A binder for this bacterial PhoU domain-containing protein faced a mixed chemical problem. The largely helical site placed aliphatic and aromatic side chains beside charged and polar ones, so a partner had to cover hydrophobic surface without stranding polar groups away from water. All structures and binding outcomes described here were predicted by computation, and none was measured.

The target sequence was: MIKALRSFFNKETLLEQAIQDTHAMLSNVHVMVESAVKSLRHSDTAELDIDVAAMDAAVNTYEEGVRRKVFTHLSVMGSDHIYPALVLISIIIDVERIGDYAKNIVVLAGRHPGRLSVPRHDAELTRIETALIERVMPEGRRNFEEGNEQAAAELIREHRWIGRSCEDITQQLSSEVHEGDSRTLVCTALYARYLKRVTSHWLNVQTAVANPFDRIGVKKDI

The starting binder, a miniprotein of 91 residues, was: NEEILGKIQPKLEEFMKLFRESKKNGPSPEGREAVEDALEEIFDEMREYHREADDDDDDDDDDDDDDDDDQQELLEALDESVQEFERELRQ

Folding the sequences together gives this model.
């Protein structure tokens, strides 16, 4: 899909500019998620190493710019490449949501006294965070930039476990007795929810890059 | 999914109707605005679908390990809507 768009358009077309802006959005939300996680999990004072509000504003500006470029293209070209253009619109919606969830994590960091730690869940949360920060986000950006359909599909298959693991943590927190500060337990449940949503939106971008729509039905088992 | 397809397909049809009218009538600010407004409606529908998918994902009773995601359903609805539209153009 993304590779096909690049193949059919001249250099510096509106859709090529929209793709470049979308990659900039992905780069910003990558940094926002990393900084948010660090602020919550590795700082006792919720310190941020970047201006998350400014990066979110930049993401919103990029989203408006991509939408405008796509709409200008479609207003001139009509049905020409309408499917790939609308897929790009779907991608920027996912990316904007990632930024929103990163901000939600920053809010948790500001509310929770000290860094977030629940010893029972810390090892699994660290495994999730490592997979997201070291694999899903950097590889996800590269797969989008290169239009690498097979690598995008592989990234999805290799990381489906994250959503389940986040859900398992949330279920355990809601159904089993835990020791500790109730504020910490609530924040951990919300954090696991936000990590699930961040990951889901990153994998939605990969689903668009992998684009299986020529024959494939509703559901995929990878 | 019939639900998202039922929402997207009519809005795509409206976009194309307004696009054809704009081409027939020649350039005008009113025609261009109408086409852009129709595209904004498609965007708003897609955005609402993502919002509803996020809200529905909180249901613990429906947790499925290999659950299909709502993105795949949206992309399939887009593809079907575009294919139907292209079929109509050939007539």
């Amino acid at each position: 899909m993304i590779k096909a768009l690049r193949s059919f358009f001249n250099k510096e077309t509106l859709l090529e500019q929209a793709i470049q802006d979308t990659h900039a959005m992905l780069s910003n939300v990558h940094v926002m998620v990393e900084s948010a996680v660090k602020s919550l999990r590795h700082s006792d004072t919720a310190e941020l190493d970047i201006d998350v509000a400014a990066m979110d504003a930049a993401v919103n500006t990029y989203e408006e710019g991509v939408r405008r470029k796509v709409f200008t293209h479609l207003s001139v070209m009509g049905s020409d490449h309408i499917y790939p253009a609308l897929v790009l619109i779907s991608i920027i919606i996912d990316v904007e949501r990632i930024g929103d969830y990163a901000k939600n994590i920053v809010v948790l960091a500001g509310r929770h006294p000290g860094r977030l730690s629940v010893p029972r869940h810390d090892a699994e949360l660290t495994r999730i965070e490592t997979a997201l920060i070291e694999r899903v986000m950097p590889e996800g950006r590269r797969n989008f930039e290169e239009g690498n359909e097979q690598a995008a599909a592989e990234l999805i298959r290799e990381h489906r476990w994250i959503g389940r693991s986040c859900e398992d943590i949330t279920q355990q927190l809601s159904s089993e007795v835990h020791e500790g500060d109730s504020r910490t337990l609530v924040c951990t449940a919300l954090y696991a929810r936000y990590l699930k949503r961040v990951t889901s939106h990153w994998l939605n971008v990969q689903t668009a890059v992998a684009n299986p729509f020529d024959r494939i039905g509703v559901k995929k088992d990878i | 999914n019939e639900e998202i397809l039922g929402k997207i397909q009519p809005k795509l049809e409206e976009f194309m109707k307004l696009f054809r009218e704009s081409k027939k009538n020649g350039p005008s600010p009113e025609g261009r605005e109408a086409v852009e407004d129709a595209l904004e409606e498609i965007f708003d529908e897609m955005r609402e679908y993502h919002r509803e998918a996020d809200d529905d994902d909180d249901d613990d009773d429906d947790d499925d390990d290999d659950d299909d995601d709502d993105q795949q359903e949206l992309l399939e609805a887009l593809d079907e809507s575009v294919q139907e539209f292209e079929r109509e153009l050939r007539q």

The binder met the target with three helices. Each step mutated the baseline, the best design up to that point, and was judged against it.

## Step 1: Position 40

With binder Glu40 mutated to Ile, the complex was predicted to form less readily. In the second helix, the glutamate had made a salt bridge with target Arg67 and packed against target Phe71. Isoleucine kept the packing but could not pair with arginine, which probably explained the decline. The mutation was discarded.

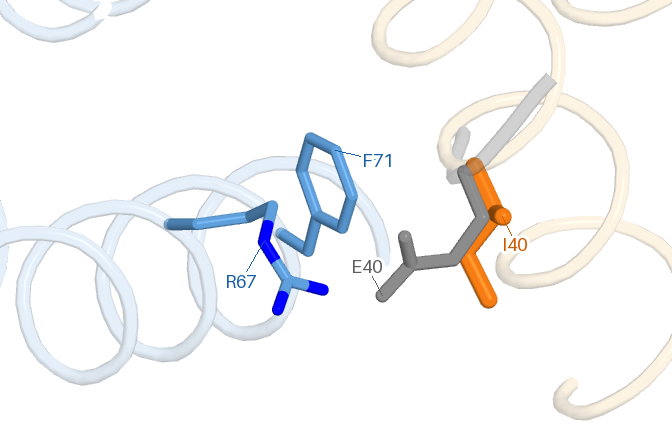
Glu40 to Ile beside target Arg67 and Phe71, with the old side chain gray, the new one orange and target residues blue. In every panel, a dashed line is a polar contact in that particular model; the text goes by what most predictions agree on, which may be fewer bonds.

## Step 2: Position 39

Relative to the baseline, binder Leu39 to Phe weakened the predicted association. This second-helix leucine had rested on target Phe71 and Leu74, and the ring also reached Val70 and Ile89. However, binder Phe15 lost target Leu74, and binder Phe19 lost target Met77. In this background, the extra bulk may have unsettled neighboring packing. The baseline stood.

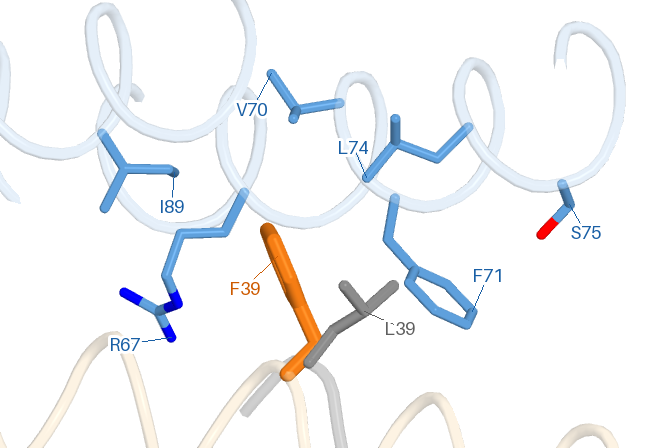
Leu39 to Phe near target Val70, Phe71, Leu74 and Ile89.

## Step 3: Positions 39 and 64

Introducing Leu39 to Phe with Asp64 to Asn gave a large decline in predicted binding. The ring touched the same target residues as in step 2, but the binder shifted and its Glu40 left target Phe71. Loop position 64 had no stable target contact as either residue, so its contacts did not explain the steeper fall. Neither mutation was kept.

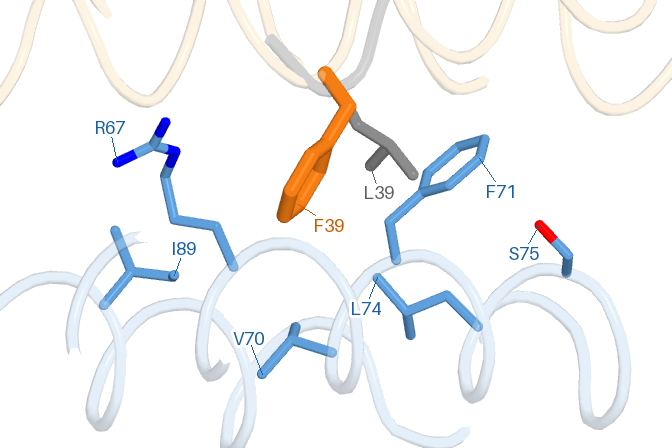
Leu39 to Phe near target Phe71, Leu74 and Ile89.

## Step 4: Positions 54 and 63

Asp54 to Gln with Asp63 to Thr severely hurt predicted binding, and the binder could no longer be placed reliably. Its Asp54, in the second helix, had formed salt bridges with target Arg97 and Arg197 and hydrogen bonds with Tyr101 and His201. Its loop residue Asp63 had no lasting contact. Removing charge from that basic patch was the likelier cause, though it was not tested alone. Both were dropped.

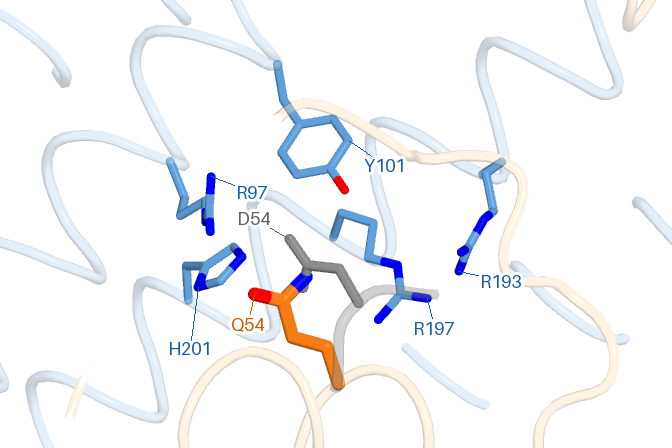
Asp54 to Gln among target Arg97, Tyr101, Arg193, Arg197 and His201.

## Step 5: Positions 50 and 57

The predicted affinity of the variant with His50 to Asn and Asp57 to Asn sank far below the baseline, and its binding geometry was uncertain. On the binder's second helix, His50 had packed on target Ile93 and hydrogen-bonded to Asp94, while binder Asp57 had paired with target Lys196 and Arg197. Shortened reach at the first position or lost charge at the second could have contributed. The pair was rejected.

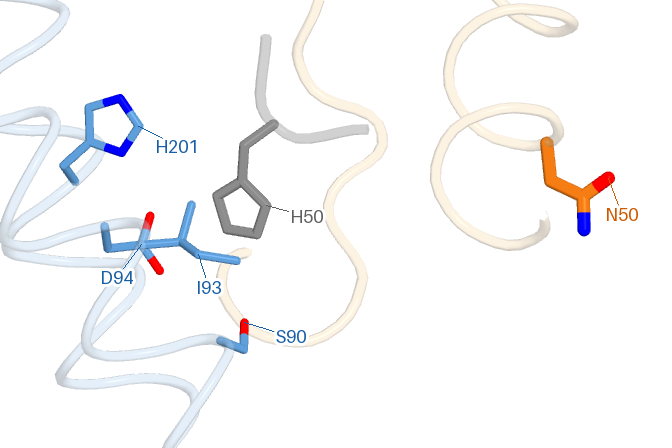
His50 to Asn, overlaid on the baseline pose, near target Ser90, Ile93 and Asp94.

## Step 6: Position 12

In the model, binder Leu12 to Trp sharply lowered affinity and left no dependable pose. The leucine, in the first helix, had packed against target Ile82. The much larger indole may not have fitted between the helices. Leucine was retained.

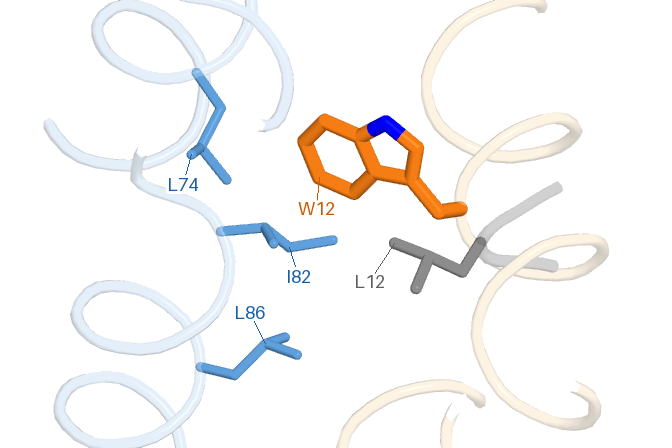
Leu12 to Trp near target Leu74, Ile82 and Leu86.

## Step 7: Positions 72 and 76

With Gln72 to Ala and Glu76 to Tyr, the complex was expected to form about as readily as before. In the binder's third helix, position 72 only grazed target Thr207 as either residue, and position 76 never held a steady contact. Both appeared peripheral, and the baseline was unchanged.

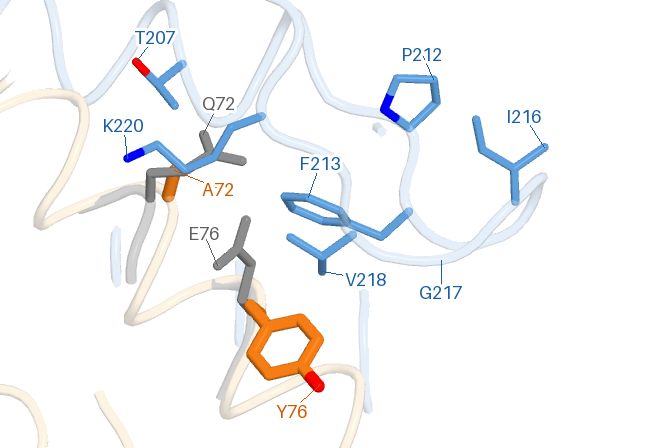
Gln72 to Ala and Glu76 to Tyr, with target Thr207, Pro212, Phe213 and Ile216.

## Step 8: Position 71

Compared with the baseline, binder Gln71 to Leu greatly weakened the modelled association. This third-helix glutamine had hydrogen-bonded to target Ser90 and packed on Asn204 and Thr207. Leucine preserved that packing but lost the hydrogen bond, and binder Leu75 parted from target Thr207. These polar surroundings apparently favored an amide over a hydrocarbon of similar size, and glutamine stayed.

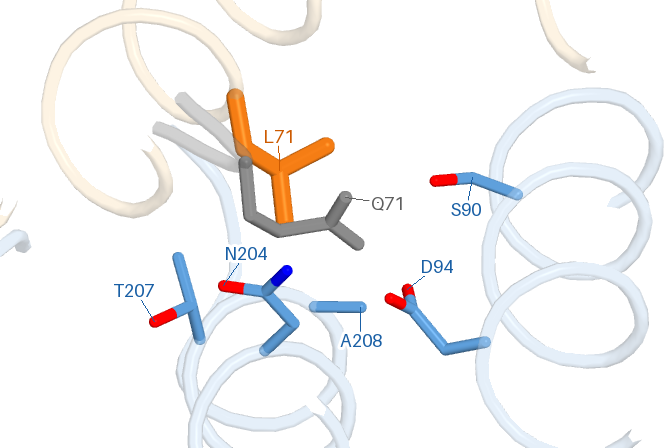
Gln71 to Leu among target Ser90, Asn204 and Thr207.

## Step 9: Positions 71 and 79

Combining Gln71 to Ile with Asp79 to Val produced a decline in predicted binding. Isoleucine kept contact with target Asn204 but lost Thr207 and, like leucine, the hydrogen bond to Ser90. Farther along the third helix, valine retained the aspartate's contact with target Tyr83 and added Ile216. Polar bonding at 71 again seemed important, although the paired mutations could not be weighed separately. Both were set aside.

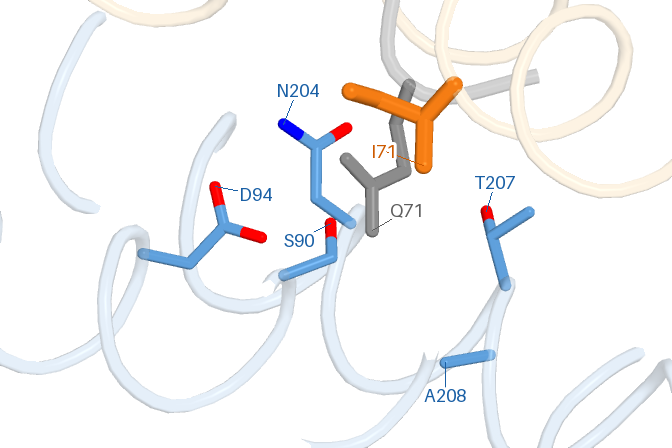
Gln71 to Ile among target Ser90, Asn204 and Thr207.

## Step 10: Position 50

Binder His50 to Lys helped predicted binding greatly. Histidine had offered a hydrogen bond to target Asp94 and packing on Ile93. Lysine kept the packing, made a salt bridge with Asp94 and hydrogen-bonded to target Ser90. Nearby, binder Asp54 lost its salt bridge to target Arg97 but settled more closely against Arg197.

Lysine probably suited this spot because its methylene chain could lie on hydrophobic surface while its charged tip reached the carboxylate. Histidine is shorter and usually neutral, as is the asparagine of step 5. This variant became the baseline.

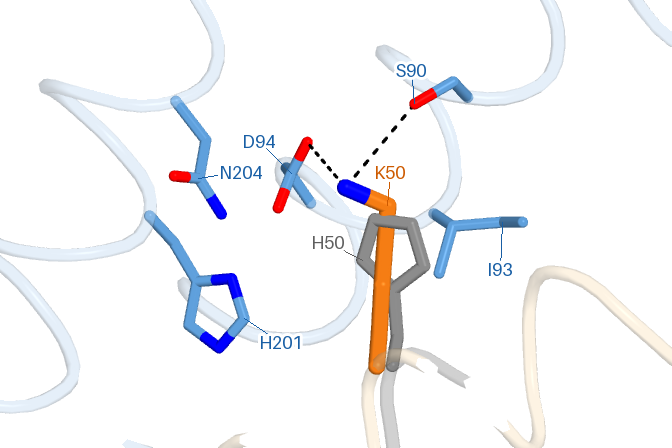
His50 to Lys beside target Ser90, Ile93 and Asp94.

## Step 11: Position 85

The predicted affinity of the Phe85 to Tyr variant stayed roughly level with the new baseline. This third-helix ring had touched target Ser79 and Ile82, and tyrosine kept only Ser79. Elsewhere, binder Asp54 regained target Arg97 while binder Asp58 lost its salt bridges, perhaps an even exchange. The mutation was not adopted.

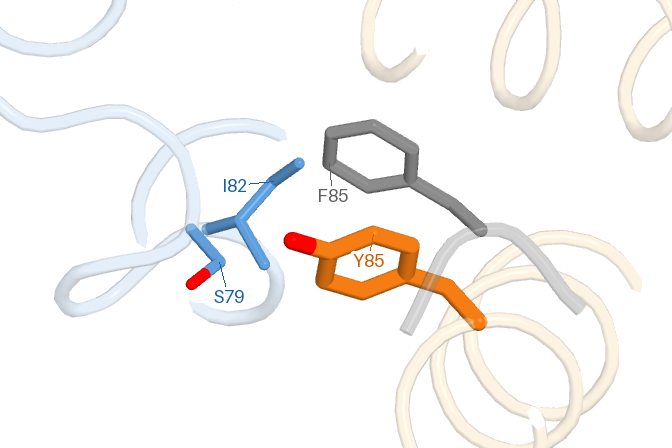
Phe85 to Tyr near target Ser79 and Ile82.

## Step 12: Positions 43 and 75

According to the model, Phe43 to Leu with Leu75 to Tyr lowered affinity steeply, and no trustworthy complex emerged. Binder Phe43, in the second helix, had covered target Arg67, Ile89 and Ile93. Binder Leu75, in the third, had packed on target Val87, Thr207 and Ala208. Either the lost ring or the added bulk could have spoiled the fit, and neither was carried forward.

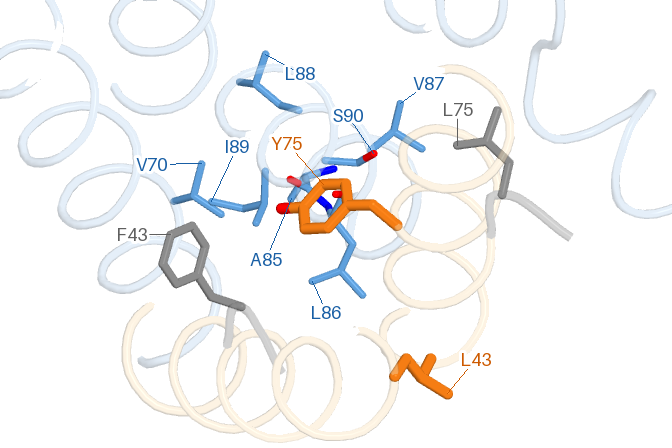
Leu75 to Tyr and Phe43 to Leu, overlaid on the baseline pose, with target Leu86, Val87, Ile89 and Ser90.

## Step 13: Positions 2 and 80

After Glu2 to Asp and Glu80 to Trp, the complex was predicted to form about as readily as the baseline's. Neither binder position, one near the amino terminus and one in the third helix, engaged the target consistently before or after. Even a large ring seemed to add nothing without a surface to pack on. The baseline remained.

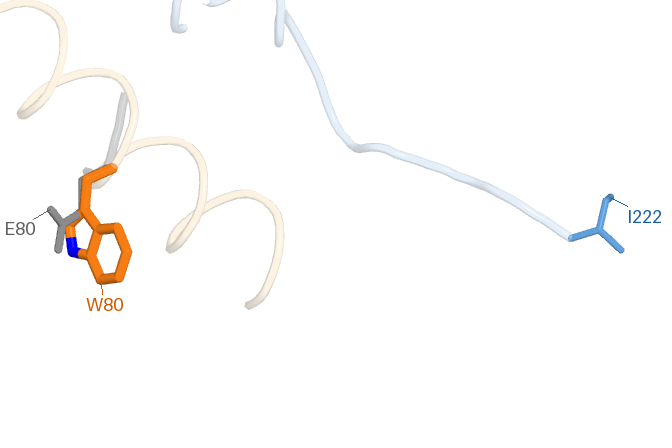
Glu80 to Trp, with target Ile222.

## Step 14: Position 72

Against the baseline, binder Gln72 to Phe left the computed association essentially unaltered. In this baseline the glutamine hydrogen-bonded to Asn211 in a target loop, and phenylalanine packed against that residue instead. As in step 7, the position appeared tolerant. The mutation was not kept.

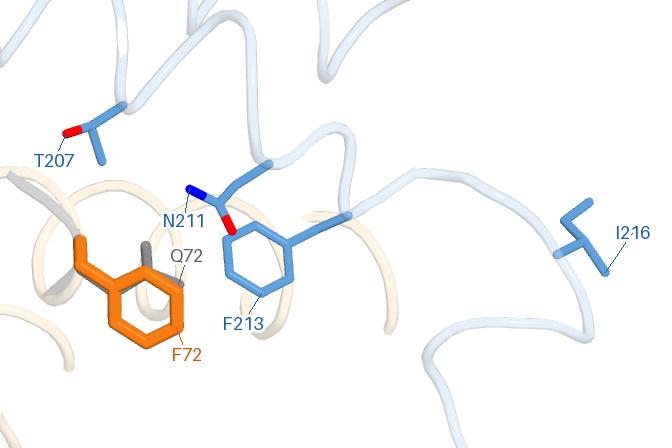
Gln72 to Phe near target Thr207, Asn211 and Phe213.

## Step 15: Position 43

Introducing binder Phe43 to Leu alone brought a large decline in predicted binding, with no reliable pose. Leucine, though hydrophobic, presumably could not reproduce the flat ring's fit across target Arg67, Ile89 and Ile93. This mutation was enough to account for step 12, leaving the effect of Tyr75 unknown. Phenylalanine stayed.

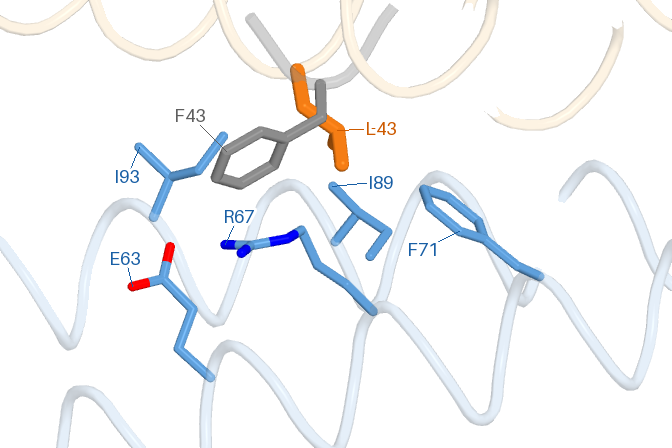
Phe43 to Leu near target Arg67, Ile89 and Ile93.

## Step 16: Positions 39 and 79

Leu39 to Phe with Asp79 to Arg helped predicted binding. Binder Phe39 kept target Phe71 and Leu74 and added Ile89. Binder Arg79 retained the aspartate's packing on target Tyr83, gave up Phe213 and hydrogen-bonded to the backbone of Pro212, as a long donor side chain can. Binder Phe19 also repacked onto target Ser79 and Ile82.

Phe39 had been unfavorable in step 2, so the gain may have come from Arg79, from the presence of Lys50, or from the combination. Both mutations entered the baseline.

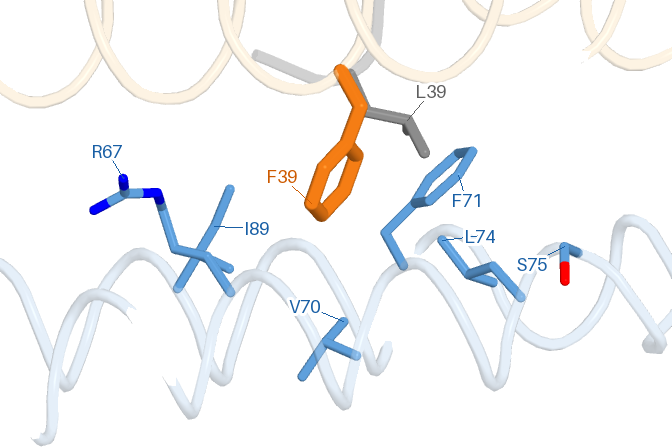
Leu39 to Phe beside target Phe71, Leu74 and Ile89.

## Step 17: Positions 20 and 57

With Arg20 to Phe and Asp57 to Ser, predicted affinity held close to the baseline. Binder position 20, in the first helix, had lacked a steady contact and now packed on target Ser79. Position 57 traded its salt bridge with target Lys196 for a backbone hydrogen bond. Either that charge was dispensable or the effects offset each other. Neither was adopted.

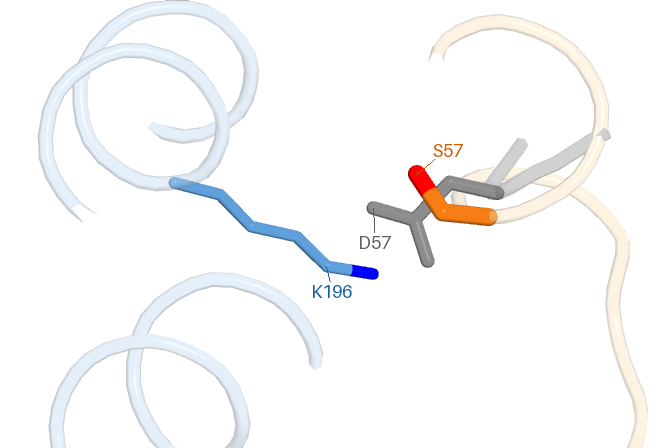
Asp57 to Ser beside target Lys196.

## Step 18: Positions 43 and 47

In the model, Phe43 to Ala with Arg47 to Ile lowered affinity. The binder's ring had spanned target Glu63, Arg67, Ile89, Ile92 and Ile93, a surface that alanine scarcely reached. Position 47, a helical turn away, packed on target Ile93 as either residue. Losing the ring was the probable cause, though the contacts did not explain why the decline was milder than with leucine. Both were discarded.

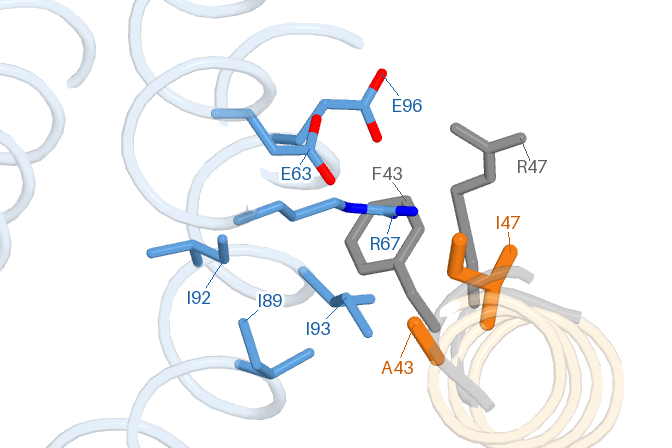
Phe43 to Ala and Arg47 to Ile, with target Arg67, Ile89, Ile92 and Ile93.

## The design and its site

The best design was that of step 16, carrying Leu39 to Phe, His50 to Lys and Asp79 to Arg. It was predicted to bind far better than the start, with a confidently modelled interface.

Its sequence was: NEEILGKIQPKLEEFMKLFRESKKNGPSPEGREAVEDAFEEIFDEMREYKREADDDDDDDDDDDDDDDDDQQELLEALRESVQEFERELRQ

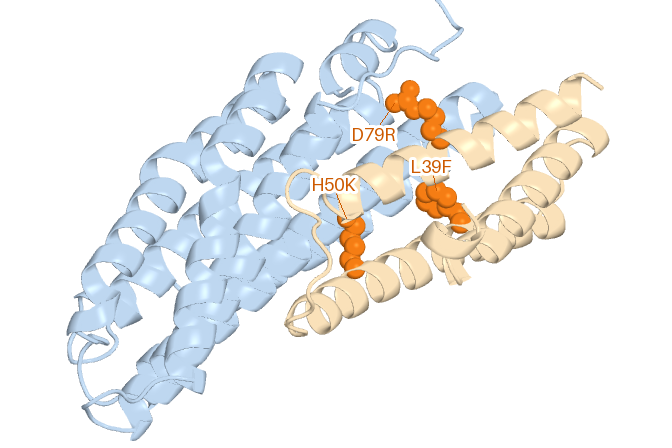
The final complex, with the target pale blue, the binder pale orange and side chains that differ from the start as orange spheres.

The predictions favored hydrophobic packing of the right shape: phenylalanine at binder position 43 over target Ile89 and Ile93, and leucine rather than tryptophan at 12. Around it they favored matched polar groups: lysine at 50 facing target Asp94, glutamine at 71 facing Ser90, glutamate at 40 facing Arg67 and, less certainly, aspartate at 54 facing Arg97 and Arg197. Phenylalanine at 39 and arginine at 79 were supported only together, with Lys50 present.

New aromatic rings at binder positions 20, 72, 76 and 80 brought no evident gain. The changes the predictions argued against were removing the ring at 43, enlarging the side chain at 12, and substituting hydrocarbon for the polar groups at 40 and 71.